User: The target is a putative bacteriophage protein from the Terrabacteria group.

Target sequence: MADRPIPTIGRNVHFQTYGTPGGEFPSQTCAAIITHVYPDDEPDKGDMVDLKVIYRNGDSYKTFVNRADEPTPGCWNWPPRV

Starting nanobody, numbered sequentially like the target: QVQLVQSGGGLVQAGGSLRLSCAASVRDSRIADMGWYRQAPGKQRELVADINYYGITAYADSGKGRFTISRDNAKNTVYLQMNRLKPEDTAVYYCHADLVGRKAGNAWGQGTQVTVSS

Structure prediction before any mutation:
């Protein structure tokens, strides 16, 4: 099967929150839904999307979010398969 | 890199209002999303409100109906109008911004204290 699926609107993904400036509060994984997919202007690097990010106490609508292969603060990633 | 300069904050009585400002300095980059977070002593930093590149706003439940976020894209500045302040709103408030682009950076402001006395 493909190791790197193509992002499409409506897919459930993970978003990694930003850590605090002192490191006291680390990045955390949030559920998110792809709401927009940007055209790719470079091969293998153009997985930029917009997200609805879902927190326990609210949500947000983030724009221009880049993908990372591993959980990375400020990026989205494919959830591990289980 | 991006630098954020916060202003506003201070001591107010319960029921009062404050307006926070945060101006971003960037070179050759555009600001994507901007937002406000807060951290009270002994608690985790929590989202208060954010506003995305297209102006879509979101609010945490604690400030909904009392707080208003806005941005001025020409000045790369985000504002938080806080009305009907409660002692529970006492915290250090931080602005945050991220940049448009592949591997673009993000930054936090230095924080400003908001203290609401009863």
């Amino acid at each position: 099967m493909a190791d790197r699926p193509i992002p499409t609107i409506g897919r459930n993904v993970h978003f990694q929150t930003y850590g605090t400036p002192g490191g006291e509060f680390p990045s955390q994984t949030c559920a998110a839904i792809i709401t927009h997919v940007y055209p790719d202007d470079e091969p293998d690097k153009g997985d930029m999307v917009d997200l609805k990010v879902i927190y326990r106490n609210g949500d947000s609508y983030k724009t221009f979010v880049n993908r990372a292969d591993e959980p990375t603060p400020g990026c989205w990633n494919w959830p591990p398969r289980v | 890199q991006v630098q954020l300069v916060q202003s506003g904050g201070g001591l107010v009585q319960a029921g009062g209002s404050l307006r926070l400002s945060c101006a971003a300095s960037v070179r050759d980059s555009r600001i994507a999303d901007m937002g406000w977070y807060r951290q009270a002593p002994g608690k985790q930093r929590e989202l208060v409100a954010d506003i995305n590149y297209y102006g879509i706003t979101a609010y945490a439940d604690s400030g909904k109906g009392r707080f208003t976020i806005s941005r001025d894209n020409a000045k790369n500045t985000v504002y938080l109008q806080m009305n009907r302040l409660k002692p529970e709103d006492t915290a250090v408030y931080y602005c945050h911004a991220d940049l448009v682009g592949r591997k673009a950076g993000n930054a936090w402001g230095q924080g400003t204290q908001v203290t609401v006395s009863s």

Advisor: All structures and changes in binding described here are computed, not measured.

User: Characterise the binding outcome of Y53L+Y54D.

Advisor: Predicted binding is greatly impaired. In the baseline, the best design so far, CDR2's Tyr53 rests against target Thr63 and Phe64, while Tyr54 meets Thr63 and hydrogen-bonds to target Tyr38. Without both rings, no reliable complex emerges, though neither edit can be singled out.

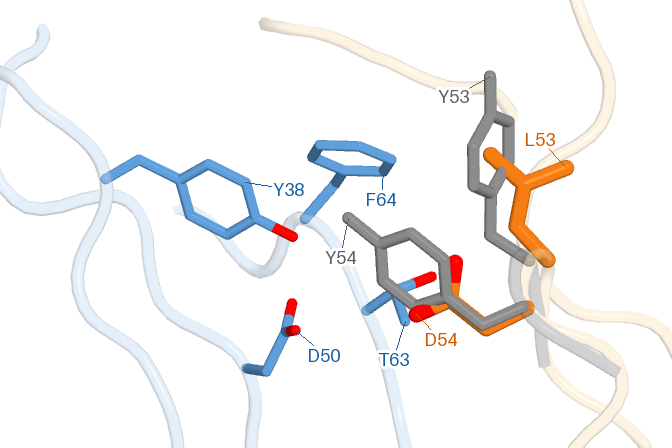
Y53L+Y54D near target Tyr38, Thr63 and Phe64, with old side chains gray, new ones orange and the target blue. Each close-up shows one of several predicted models, with close polar atoms joined by dashes; only those that persist from model to model count as bonds in the text.

User: Does D98E tend to improve or spoil binding?

Advisor: It tends to spoil it in the predictions. CDR3's Asp98 hydrogen-bonds to target Tyr18 and forms a salt bridge with target Lys62. Glutamate keeps the bridge and still touches Tyr18 but loses the hydrogen bond, probably because it is too long.

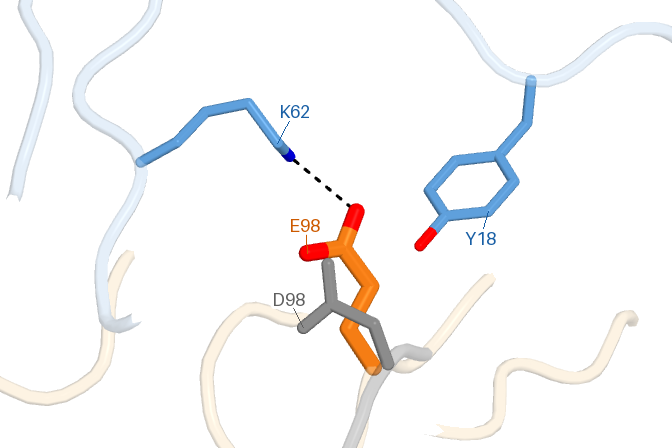
D98E with target Tyr18 and Lys62.

User: Is the T57D variant a poorer binder than the baseline?

Advisor: No, it is predicted to bind better, and becomes the baseline. CDR2's Thr57 only grazes target Tyr61, and aspartate has no lasting partner. Framework Asp61 now meets target Asn57, so the benefit may be indirect.

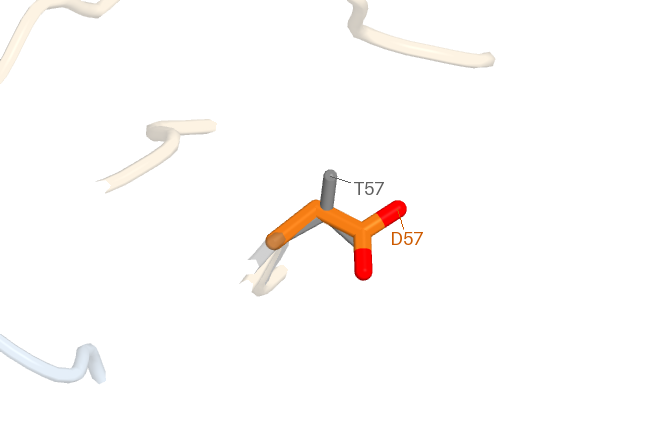
T57D, with no target residue close enough to draw.

User: Is A32H+G101T an improvement?

Advisor: No, it is a predicted step backward. In CDR1, His32 leans on target Phe64, which alanine only brushes. But CDR3 position 101 loses its backbone hydrogen bond to target Asn66, and contacts with target Thr20, Lys45 and Asn57 shift or disappear. Either edit could be responsible.

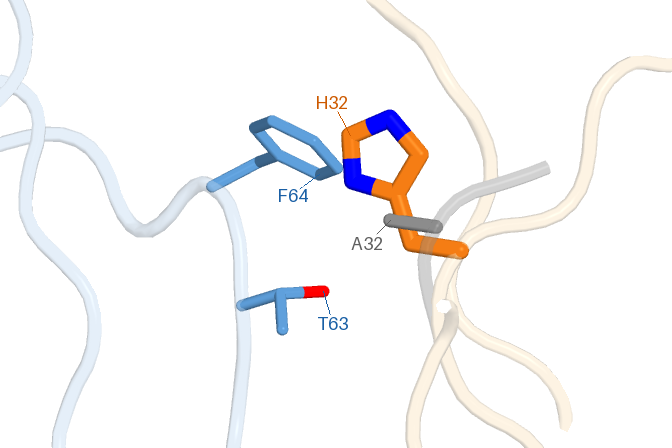
A32H beside target Thr63 and Phe64.

User: What happens to binding with I56F+D98N?

Advisor: Predicted binding gets weaker. CDR2's Phe56 contacts target Tyr61, as isoleucine does. Neutral Asn98 keeps the hydrogen bond to target Tyr18 but cannot form the salt bridge to Lys62, which also trades binder Asp33 for binder Asp50. Lost charge may matter, though the bulkier ring could too.

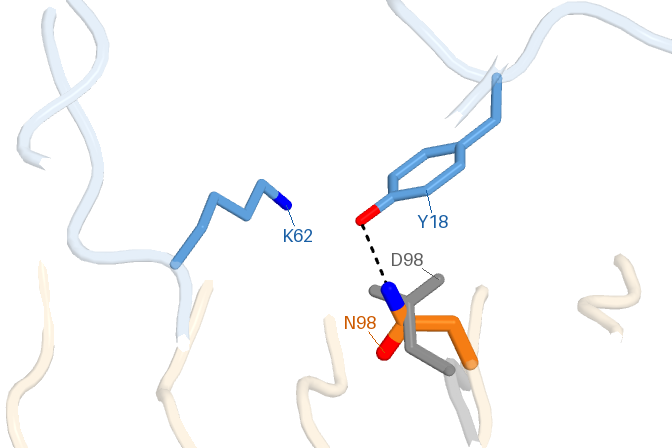
D98N with target Tyr18 and Lys62.

User: Quick check on R102K+A104P: gain, loss or wash?

Advisor: A predicted wash, so the baseline stays. In CDR3, Arg102's salt bridge to target Glu42 and contact with Lys45 give way to Lys102 touching target Asp44 and bonding through its backbone to Asn66. Pro104 reaches target Gly74 and Cys75, whereas alanine skims Asn66. The exchanges apparently balance.

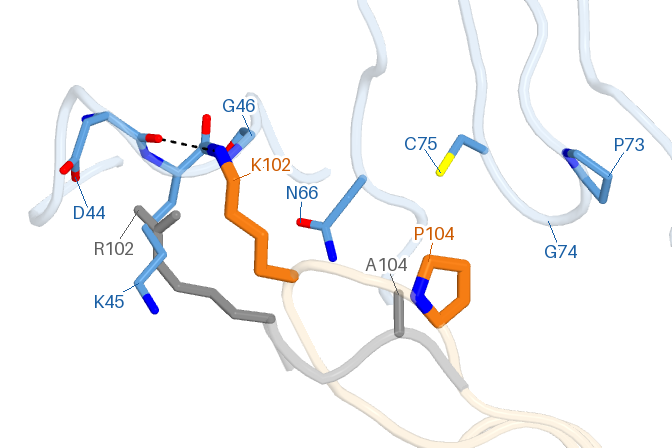
R102K+A104P near target Asp44, Lys45, Asn66, Gly74 and Cys75.

User: Characterise the outcome of D50L+Y54L.

Advisor: Modelled binding is severely impaired, with no dependable placement on the target. Leucine can reproduce neither the hydrogen bond from CDR2's Asp50 to target Ser60 nor that from Tyr54 to target Tyr38. This pair cannot show which loss matters more.

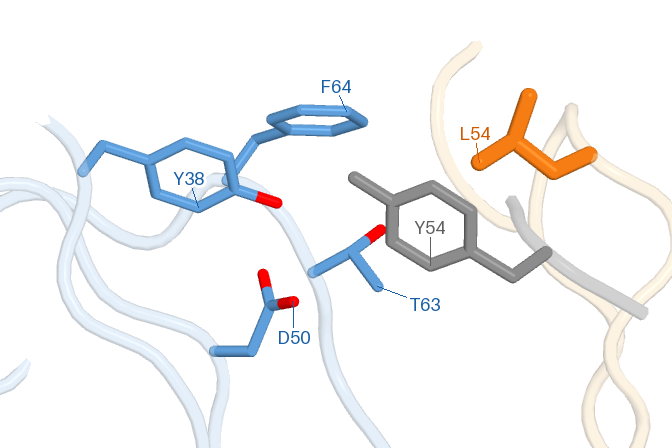
Y54L near target Tyr38, Thr63 and Phe64.

User: Does G101S+R102K help or spoil binding?

Advisor: It is predicted to help, and both edits join the baseline. Binder Ser101 gives up glycine's backbone bond to target Asn66 and just brushes Lys45. Lys102 abandons arginine's bridge to target Glu42 and hydrogen-bonds to the target's Thr63 backbone. R102K brings no net gain alongside A104P, so its value may depend on neighbouring residues.

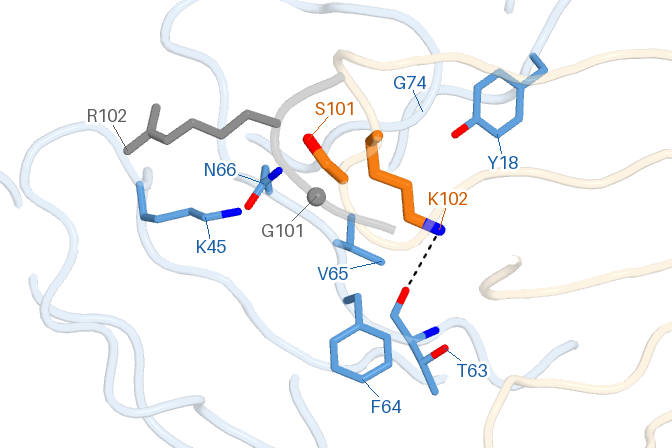
G101S+R102K near target Lys45, Thr63 and Asn66, with the old binder laid onto the new pose.

User: Is N52Q+D98S a poorer binder?

Advisor: Yes, far poorer in the prediction. CDR2's Asn52 hydrogen-bonds to the backbone of target Tyr61, while the longer glutamine merely touches Tyr61 and Thr63. Ser98 loses aspartate's hydrogen bond to target Tyr18 and its bridge to Lys62. New bonds elsewhere apparently cannot compensate.

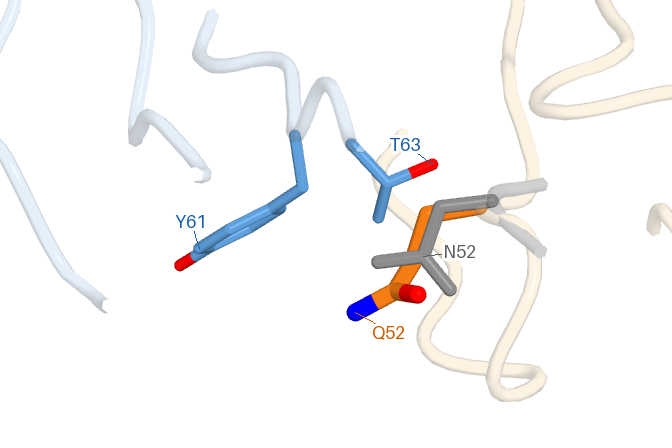
N52Q with target Tyr61 and Thr63.

User: Is N106V an improvement over the baseline?

Advisor: No, it is a large predicted step backward, leaving no convincing complex. CDR3's Asn106 lies against target Tyr18. Branched, nonpolar valine may fit badly or alter the loop, but that contact alone does not explain so large an effect.

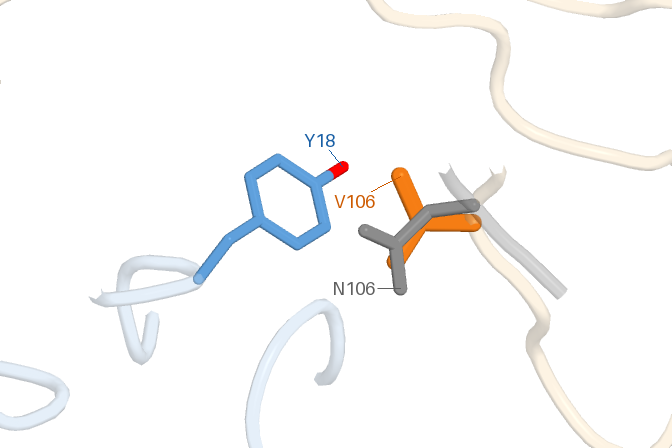
N106V beside target Tyr18.

User: What happens if we go with A32H+D33A?

Advisor: Computed binding gets much weaker. CDR1's Asp33 bridges to target Lys62 and hydrogen-bonds to Thr63's side chain and backbone, and alanine keeps none of this. His32 gains a bond to Thr63 and contact with target Phe64, but seems a poor substitute for the carboxylate.

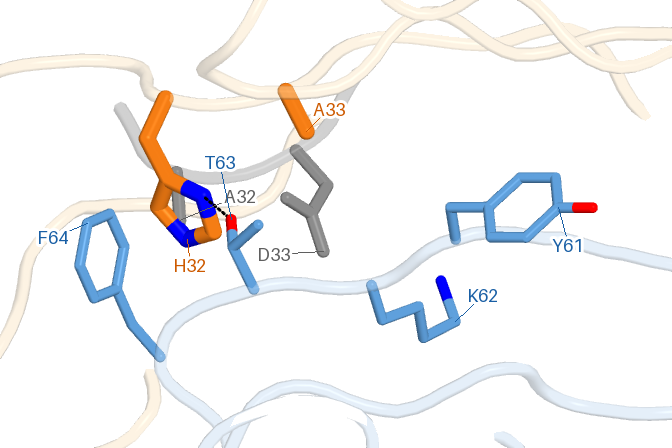
A32H+D33A with target Lys62, Thr63 and Phe64.

User: I56S+K102P: gain, loss or wash?

Advisor: A large predicted loss. Binder Ser56 still touches target Tyr61, but offers less hydrophobic surface than isoleucine. Pro102 loses lysine's bond to the target's Thr63 backbone and only grazes Asp44. Framework Trp108 also loses its bond to target Gly19. The edits' shares are unclear.

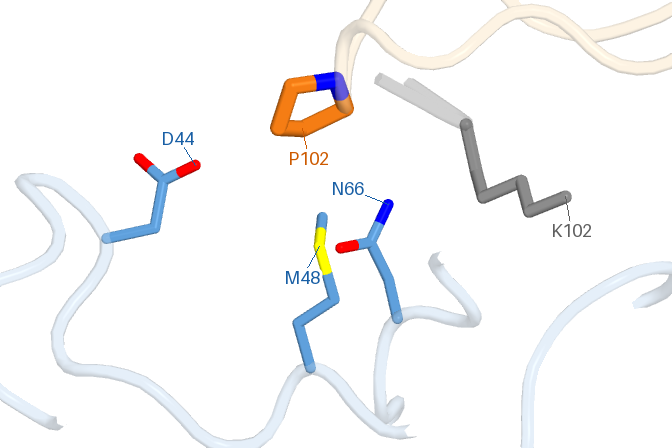
K102P near target Asp44, Met48 and Asn66, with the old binder laid onto the new pose.

User: Characterise the outcome of N52Y.

Advisor: Predicted binding is badly impaired, and the nanobody's position becomes uncertain. Asn52 sits against target Thr63 while bonding to Tyr61's backbone. A tyrosine ring is probably too big, consistent with even glutamine missing that bond.

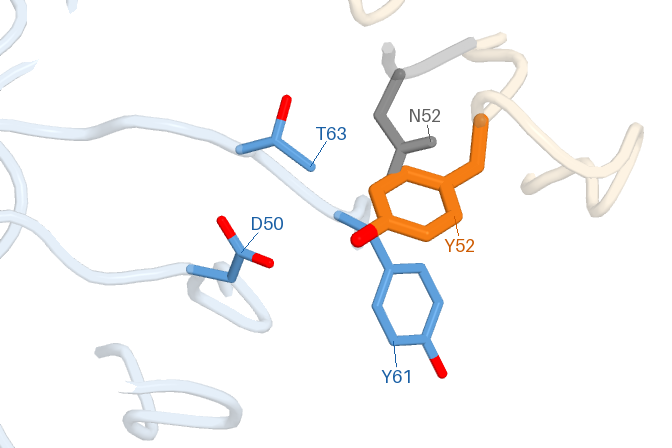
N52Y near target Tyr61 and Thr63.

User: Does I31V+K103R tend to improve or spoil binding?

Advisor: It tends to improve predicted binding, and both edits are kept. The contacts do not explain why. CDR1 position 31 has no steady partner either way, and CDR3's Arg103 loses lysine's faint touch on target Asp44. Binder Asp33 and Asp98 even lose their bridges to target Lys62, which pairs with binder Asp50 instead.

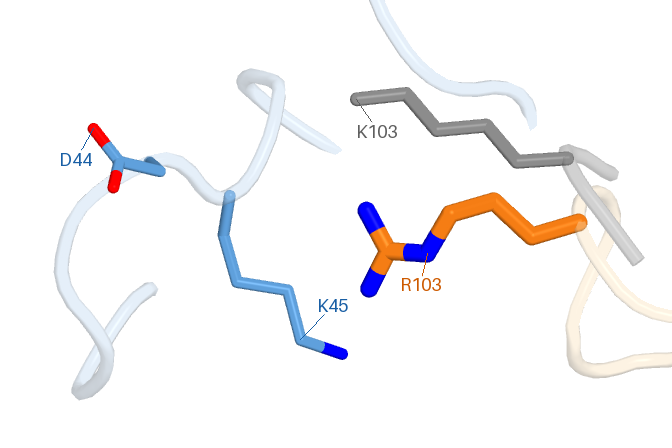
K103R near target Asp44 and Lys45.

User: Is D50Q+N106L a poorer binder?

Advisor: Yes, it is expected to be far poorer, with no trustworthy binding arrangement. Glutamine removes the charge that binder Asp50 offers target Lys62 and lengthens the side chain facing Ser60. Leucine replaces the asparagine against target Tyr18. Either change might suffice.

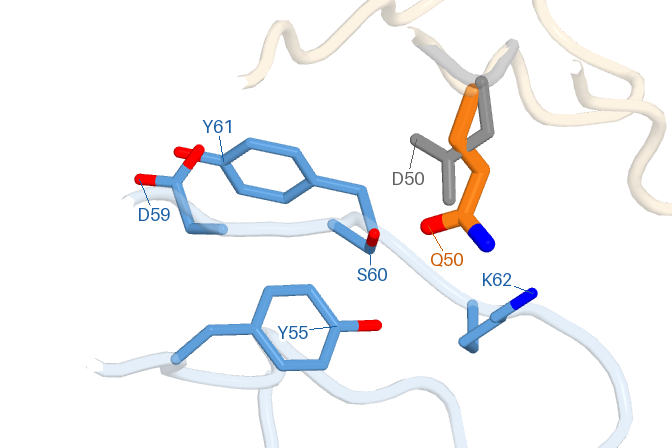
D50Q near target Ser60 and Lys62, with the variant laid onto the earlier design's pose.

User: Is D50L alone an improvement?

Advisor: No, it is a major predicted setback, again without a credible complex. Leucine can neither hydrogen-bond to target Ser60 nor pair with Lys62. This isolates binder position 50 and suggests that it needs its short, acidic side chain.

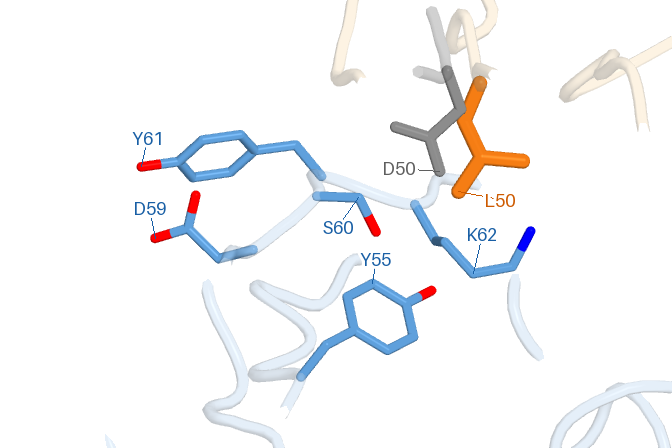
D50L near target Ser60 and Lys62.

User: What happens with D33L?

Advisor: Predicted binding weakens sharply. Binder Leu33 still touches target Lys62 but loses aspartate's hydrogen bonds to Thr63. Lys102 also lets go of target Thr63 and Phe64, despite a new backbone bond from binder Ala32 to Thr63. Since this baseline's Asp33 has no salt bridge, its hydrogen bonds are the likelier loss.

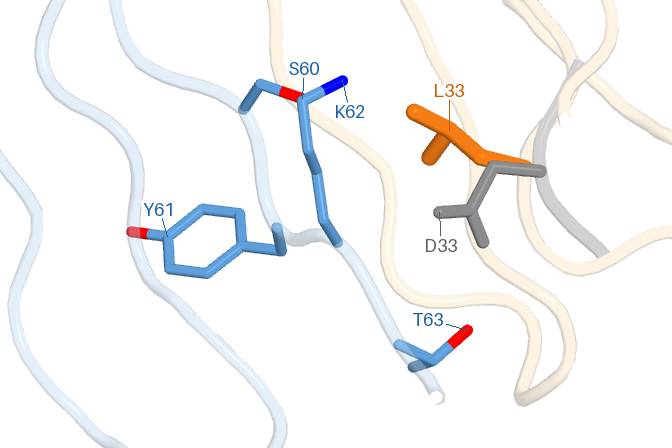
D33L with target Lys62 and Thr63.

User: Which design is best overall, and what does this target want?

Advisor: The best carries I31V+T57D+G101S+R102K+K103R. It is predicted to bind far better than the start, with a confidently modelled interface.

Its sequence: QVQLVQSGGGLVQAGGSLRLSCAASVRDSRVADMGWYRQAPGKQRELVADINYYGIDAYADSGKGRFTISRDNAKNTVYLQMNRLKPEDTAVYYCHADLVSKRAGNAWGQGTQVTVSS

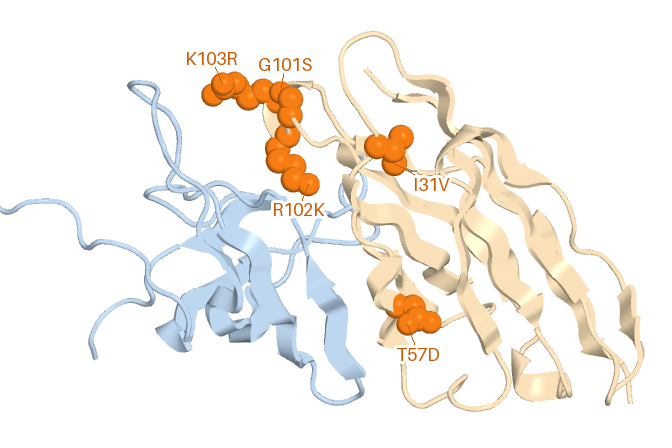
The final complex, target pale blue and binder pale orange, with changed side chains as orange spheres.

The predictions favor short polar side chains along target Ser60 to Thr63: binder Asp50 for Ser60 and Lys62, Asn52 for the Tyr61 backbone, and Asp33 for Thr63. Against target Tyr18, they favor Asp98 and Asn106. Single edits support each of these choices.

Paired edits more tentatively support aromatic Tyr53 and Tyr54 near target Thr63, Phe64 and Tyr38, hydrophobic Ile56 against Tyr61, and Lys102 reaching the Thr63 backbone. Framework Trp108, never edited, bonds to target Gly19.

The predictions disfavor nonpolar replacements at binder positions 33, 50 and 106, and longer side chains at 52 and 98. Modelled gains come from the periphery, at CDR2 position 57 and in the pairs 101 with 102 and 31 with 103, while the central polar residues stay in place.